Researcher: The target is an archaeal nucleotidyltransferase: MGKKVLASGAFELIHPGHLRFLEEAKKLGGEGSKLIVVVARDETIRRRKGRDPILGEESRRYIVSKLKPVDEAILGFTPLSFEKIIEIVKPDLVVFGYDQSDLMESFLKFIKDRGLKIEVARVGKYSSSEPCSTSELIDRAMRILKPRASSESDTLD

The starting design is an 85-residue minibinder: SKEVEELIYKELGKPFNGQNRAFEAKSEKEKKKIFKKALKQYKRAIRKLEKAKKNSDDPEEVEELELFIWQAYIFVAAILEYLKN

Co-folded model of the target and the binder:
């Protein structure tokens, strides 16, 4: 049985850095791992950033759930609850991004205070070195989102 | 720039809002109707954003436009997948 890996984020926009973050999180779980991603609720984003997100939480959750490394995407809680998330997901490993230091420190304190034995890891920053062409972006989007089998949607061509 | 951000919100706001509303639709028929309208709106938005990208001399503007064009294509692909099933 592979490790359950938990990652989180707002995922207001999906760019190559997000994809690399999720790929690395899945990889850290090892062979047969499951990556469950917690997507921030709209209210969480409003409180933290003082603005509405561009896309609603279910739209963001849906897109994240269709990314190749992601096995499941769920909505987070407002207010934030490590206890509820751990109870639902039961992760073996929790992975934080380079820009999640405060969240990681809060989580580490939470598991220490409760005597929980959960692995914690952090993924470094990824950046695109060059913009992708429009054709390459389409190819990547189709690979990430489309099922392996062809379909009969010729009305949009 | 502020002008590019306004264009992005103007052109992508409607299909983003439509997609958000589709997840609240009470029937599959209504959801698919909303998605088909959003596809047309995404096609228009992509054309306008690509034009703005071609006309921009600012690398940061170009990068932001590419990100939102990328996002629009991702949603187009997701909607097409949904409509085929």
């Amino acid at each position: 049985m592979g490790k359950k890996v938990l990652a989180s984020g707002a995922f207001e926009l999906i760019h190559p850095g997000h994809l690399r973050f999720l790929e690395e999180a899945k990889k850290l779980g090892g062979e047969g791992s499951k990556l469950i991603v917690v997507v921030a609720r709209d209210e969480t984003i409003r409180r933290r950033k003082g603005r509405d997100p561009i896309l609603g939480e279910e739209s963001r959750r849906y897109i994240v759930s269709k990314l190749k490394p992601v096995d499941e995407a769920i909505l987070g809680f407002t207010p934030l609850s490590f206890e509820k998330i751990i109870e639902i997901v039961k992760p073996d490993l929790v992975v934080f991004g380079y820009d999640q230091s405060d969240l990681m420190e809060s989580f580490l304190k939470f598991i220490k205070d409760r005597g929980l034995k959960i692995e914690v890891a952090r993924v470094g920053k990824y950046s695109s070195s060059e913009p992708c062409s429009t054709s390459e972006l389409i190819d990547r989007a189709m690979r990430i989102l489309k099922p392996r089998a062809s379909s009969e949607s010729d009305t949009l061509d | 720039s502020k002008e590019v951000e306004e264009l992005i919100y103007k052109e992508l706001g409607k299909p983003f809002n439509g997609q958000n509303r589709a997840f609240e639709a009470k029937s599959e028929k209504e959801k698919k109707k909303i998605f088909k309208k959003a596809l047309k709106q995404y096609k228009r938005a992509i054309r306008k954003l690509e034009k703005a990208k071609k006309n921009s001399d600012d690398p940061e503007e170009v990068e932001e436009l590419e990100l939102f064009i990328w996002q629009a294509y991702i949603f187009v692909a997701a909607i097409l997948e949904y409509l085929k099933n």

Where do they meet?

Modeller: The binder's third helix lies against the target's Leu13–His15 loop and the helix carrying Leu137, Ile144 and Leu145. Its first helix covers target Ile54 and Leu55 and reaches Tyr62, so much of the site is hydrophobic. All structures and outcomes here are predictions, with no affinity measurements behind them. Each trial is compared with the best design so far, the baseline.

Researcher: What happens on changing phenylalanine 68 to lysine, in the binder's third helix?

Modeller: It ranks worse. Phe68 rests against target Leu13 and Ile54, nonpolar neighbours that probably suit a charged amine poorly. The variant cannot be placed reliably, so its contacts are unknown.

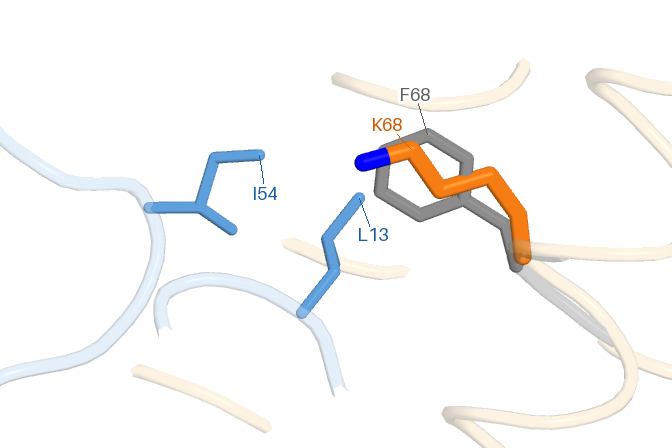
Phenylalanine 68 (gray) to lysine (orange), overlaid on the earlier pose, with target Leu13 and Ile54 in blue. In every panel, a dashed line is a polar contact in that particular model; the text counts only contacts that most of the models share.

Researcher: And phenylalanine 68 to serine?

Modeller: That is also disfavored by the calculation, again with an uncertain pose. Serine is small and uncharged, which suggests that the shared problem is losing the ring's hydrophobic bulk.

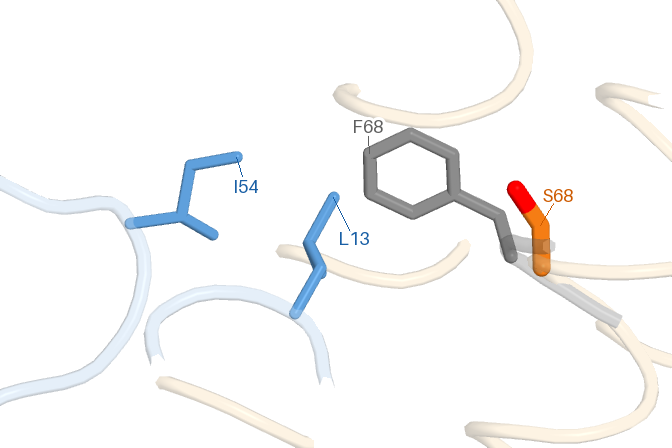
Phenylalanine 68 to serine, beside target Leu13 and Ile54.

Researcher: What about glutamine 71 to asparagine, on the same helix?

Modeller: It ranks far better and enters the baseline. Gln71 touches target Leu13, whereas Asn71 also meets Ile14 and hydrogen-bonds to its backbone. Being one methylene shorter apparently positions the amide better against the loop.

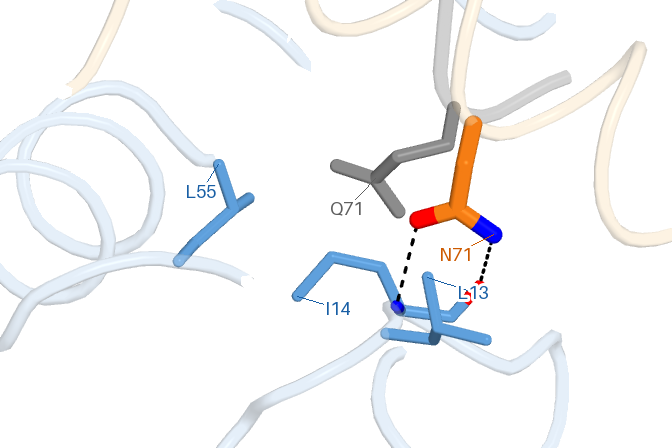
Glutamine 71 to asparagine, with target Leu13, Ile14 and Leu55.

Researcher: Suppose a trial combines glutamine 19 to tryptophan, asparagine 71 to valine and alanine 77 to valine.

Modeller: The combination is expected to reduce affinity greatly, and no dependable pose emerges. In the baseline, first-helix Gln19 hydrogen-bonds to target Ser59, and third-helix Ala77 grazes target Leu145. Valine's side chain cannot reproduce Asn71's hydrogen bond, a plausible cost, but the three effects cannot be separated.

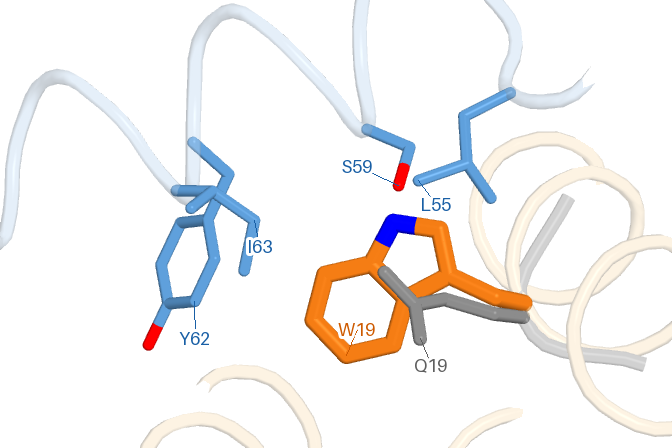
Glutamine 19 to tryptophan, overlaid on the earlier pose, near target Leu55, Ser59, Tyr62 and Ile63.

Researcher: How does glutamate 50 to glutamine fare, in the second helix?

Modeller: It ranks about the same, so Glu50 stays. Glutamate has no persistent contact in the baseline, and glutamine only brushes target Thr134 and Ile138. New contacts from binder Lys53 to target Thr134 and binder Trp70 to target Ala141 bring no evident advantage.

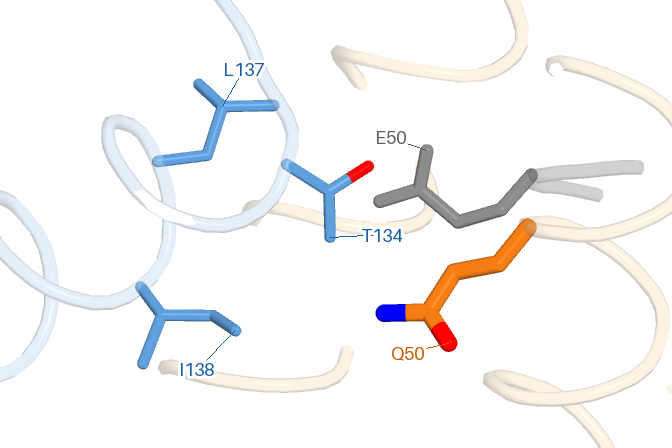
Glutamate 50 to glutamine, near target Thr134, Leu137 and Ile138.

Researcher: And glutamate 81 to aspartate, late in the third helix?

Modeller: This is computed to be favorable and is kept. Glu81 has no stable partner, while Asp81 forms a salt bridge with target Lys66. The charge is identical, so the shorter, less flexible side chain probably presents it better.

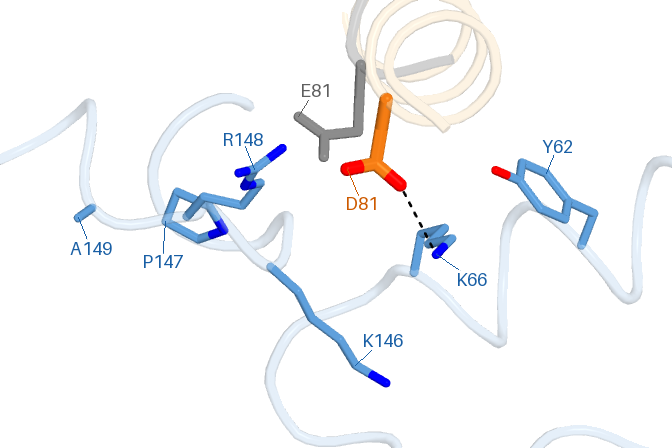
Glutamate 81 to aspartate, with target residues including Tyr62, Lys66 and Lys146.

Researcher: What comes of tyrosine 9 to leucine, glutamate 64 to leucine and tryptophan 70 to phenylalanine together?

Modeller: The set is strongly favored by the calculation, and all three carry forward. Neither Tyr9 in the first helix nor Glu64 in the third engages the target consistently. Now Leu9 meets target Leu145 and Lys146, and Leu64 meets target Ala141 and Ile144. Phe70 gives up tryptophan's hydrogen bond to the target's Ile14 backbone, but keeps touching Leu19 and nestles against Ile14, His15 and Pro16.

The binder also shifts, bringing its Ile8, Glu63 and Phe68 against target Ile144, Leu137 and Leu145, respectively. Broader hydrophobic burial may explain the gain, though no single change can take the credit.

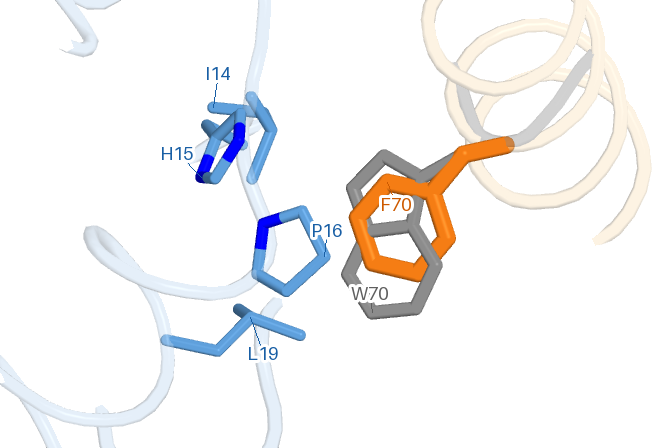
Tryptophan 70 to phenylalanine, with the old binder overlaid on the new pose, beside target Ile14, His15, Pro16 and Leu19.

Researcher: From there, what does asparagine 71 to alanine do?

Modeller: It ranks far worse. Alanine still touches target Leu13 but loses both the packing and the hydrogen bond with Ile14. Binder Ala78 also loses its backbone hydrogen bond to target Tyr62. New hydrophobic contacts elsewhere apparently cannot compensate.

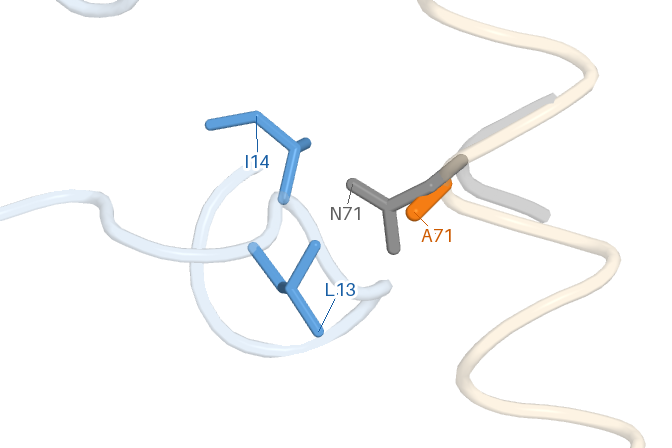
Asparagine 71 to alanine, beside target Leu13 and Ile14.

Researcher: What about phenylalanine 23 to valine, in the first helix?

Modeller: That is expected to reduce affinity. Phe23 spans target Glu58, Ser59 and Tyr62, and the smaller valine misses Tyr62. Binder Tyr82 loses that tyrosine too, while the hydrogen bond to target Ser59 passes from binder Gln19 to Asn20. The ring may organize this whole patch.

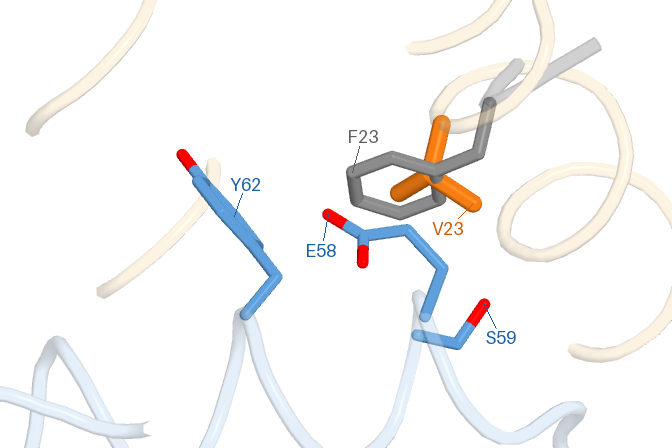
Phenylalanine 23 to valine, with target Glu58, Ser59 and Tyr62.

Researcher: And combining leucine 9 to valine, phenylalanine 70 to tryptophan and asparagine 71 to glutamine?

Modeller: Together they are computed to be highly unfavorable. Val9 keeps target Leu145 and trades Lys146 for Ile144. Trp70 and Gln71 both hydrogen-bond to the target's Ile14 backbone, while binder Ala78 leaves target Lys66. These contacts neither explain so large a drop nor single out one change.

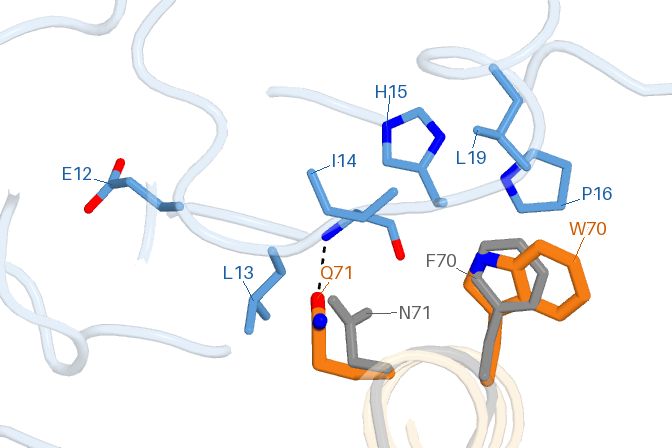
Phenylalanine 70 to tryptophan and asparagine 71 to glutamine, against target Glu12 through Pro16 and Leu19.

Researcher: How about isoleucine 74 to tryptophan, in the third helix?

Modeller: The calculation strongly disfavors it. Ile74 sits on target Ile14, whereas tryptophan reaches target Leu19 and Leu67 instead. Binder Phe70 loses target His15, and binder Ala78 loses target Lys66, suggesting that the bulky indole disturbs its neighbours' fit.

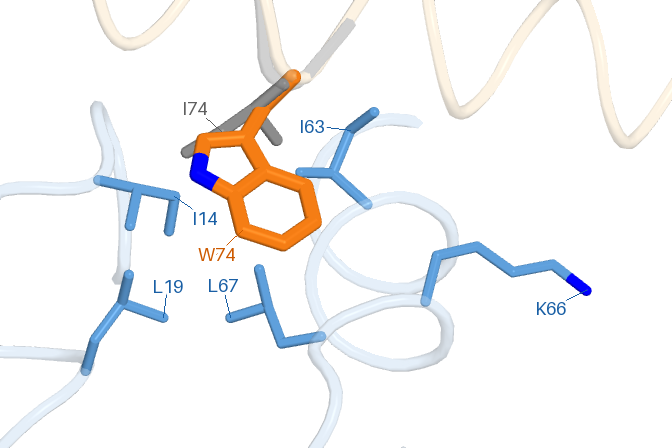
Isoleucine 74 to tryptophan, among target Ile14, Leu19, Ile63, Lys66 and Leu67.

Researcher: What follows from glutamate 5 to methionine, early in the first helix?

Modeller: A large reduction in affinity is expected. Glu5 lies against target Ile144, while methionine moves to Ala141. Binder Ile8, Phe16 and Leu64 lose their respective contacts with target Ile144, Leu145 and Ala141. Methionine may compete for space Leu64 already fills, so extra hydrophobicity need not help.

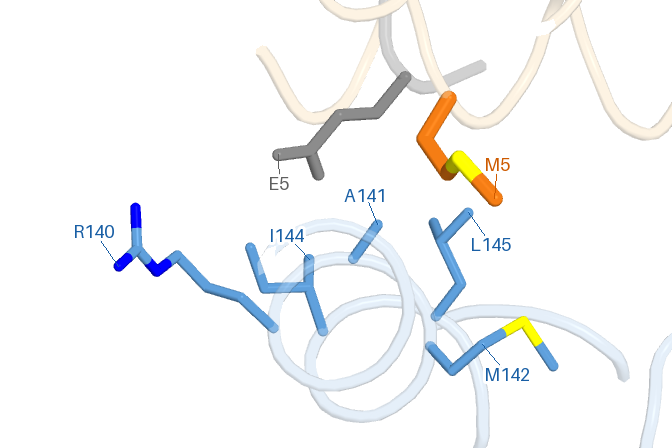
Glutamate 5 to methionine, near target Ala141, Ile144 and Leu145.

Researcher: And changing leucine 9 to tyrosine, its starting identity?

Modeller: The ranking is essentially unchanged, and Leu9 stays. Tyrosine keeps target Leu145 and exchanges Lys146 for Arg148, which also forms a salt bridge with binder Glu6. This suggests the earlier triple change owes its gain mainly to position 64, position 70 or both.

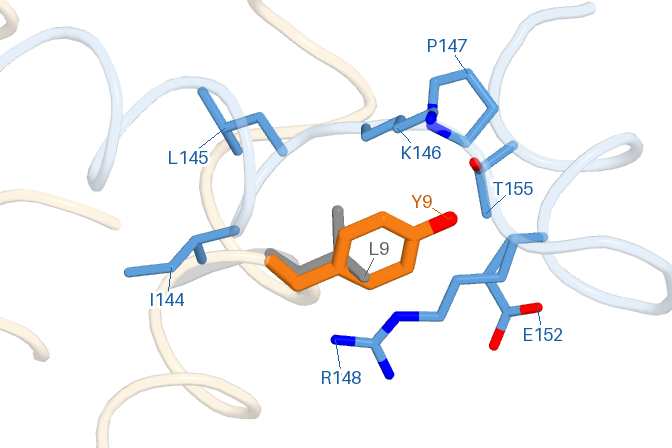
Leucine 9 to tyrosine, with target residues including Leu145, Lys146 and Arg148.

Researcher: What does phenylalanine 23 to isoleucine give?

Modeller: It ranks worse. Like valine, isoleucine retains target Glu58 and Ser59 but misses Tyr62, with the same rearrangements nearby. Both branched replacements are hydrophobic, so the ring's reach or flat shape seems to matter.

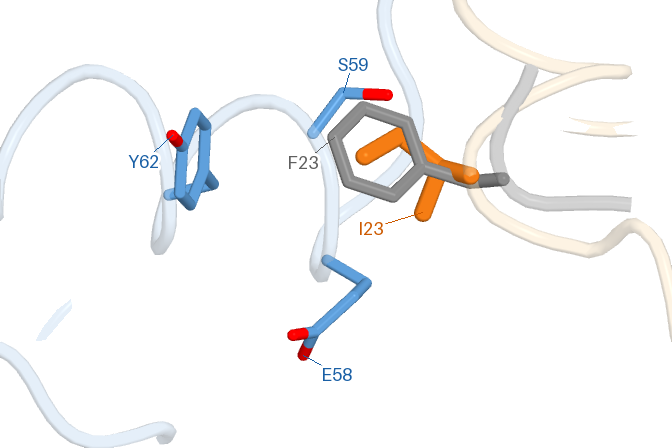
Phenylalanine 23 to isoleucine, beside target Glu58, Ser59 and Tyr62.

Researcher: And asparagine 71 to glutamine by itself?

Modeller: That is computed to be very unfavorable. Glutamine preserves the contacts with target Leu13 and Ile14, including the hydrogen bond, yet binder Leu9 loses target Leu145 and binder Leu67 loses target Leu13. Accommodating the longer side chain may strain the surrounding fit. This change alone could account for the drop seen when it accompanies Val9 and Trp70.

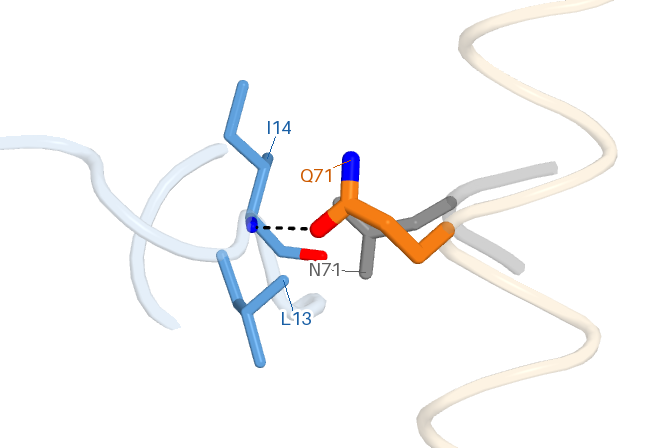
Asparagine 71 to glutamine, with target Leu13 and Ile14.

Researcher: Which design is best overall?

Modeller: The one carrying Leu9, Leu64, Phe70, Asn71 and Asp81, which ranks far better than the start and has a confidently predicted interface. Its sequence is: SKEVEELILKELGKPFNGQNRAFEAKSEKEKKKIFKKALKQYKRAIRKLEKAKKNSDDPEEVELLELFIFNAYIFVAAILDYLKN

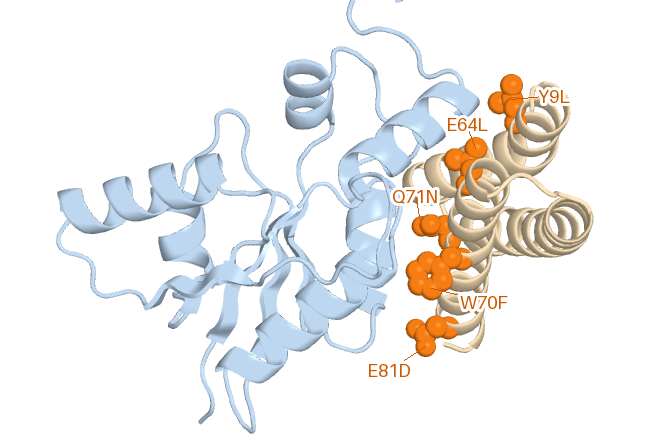
The final complex, with the target pale blue, the binder pale orange and side chains that differ from the start as orange spheres.

Researcher: So what does this target want from a binder?

Modeller: The predictions favor a short amide at binder position 71, hydrogen-bonded to the target's Ile14 backbone and surrounded by nonpolar side chains: Phe68, Phe70 and a compact Ile74. They also favor an aromatic ring at 23 against target Tyr62, and aspartate at 81 paired with target Lys66. Binder Leu64, against target Ala141 and Ile144, is supported only in combination, as is Phe70. Binder Phe16 and Phe75 cover target Leu55, though neither is varied.

Position 9 accepts leucine or tyrosine, and position 50 glutamate or glutamine. The predictions argue against lysine or serine at 68, smaller branched residues at 23, tryptophan at 74, methionine in place of Glu5, and either removing the amide at 71 or lengthening its reach.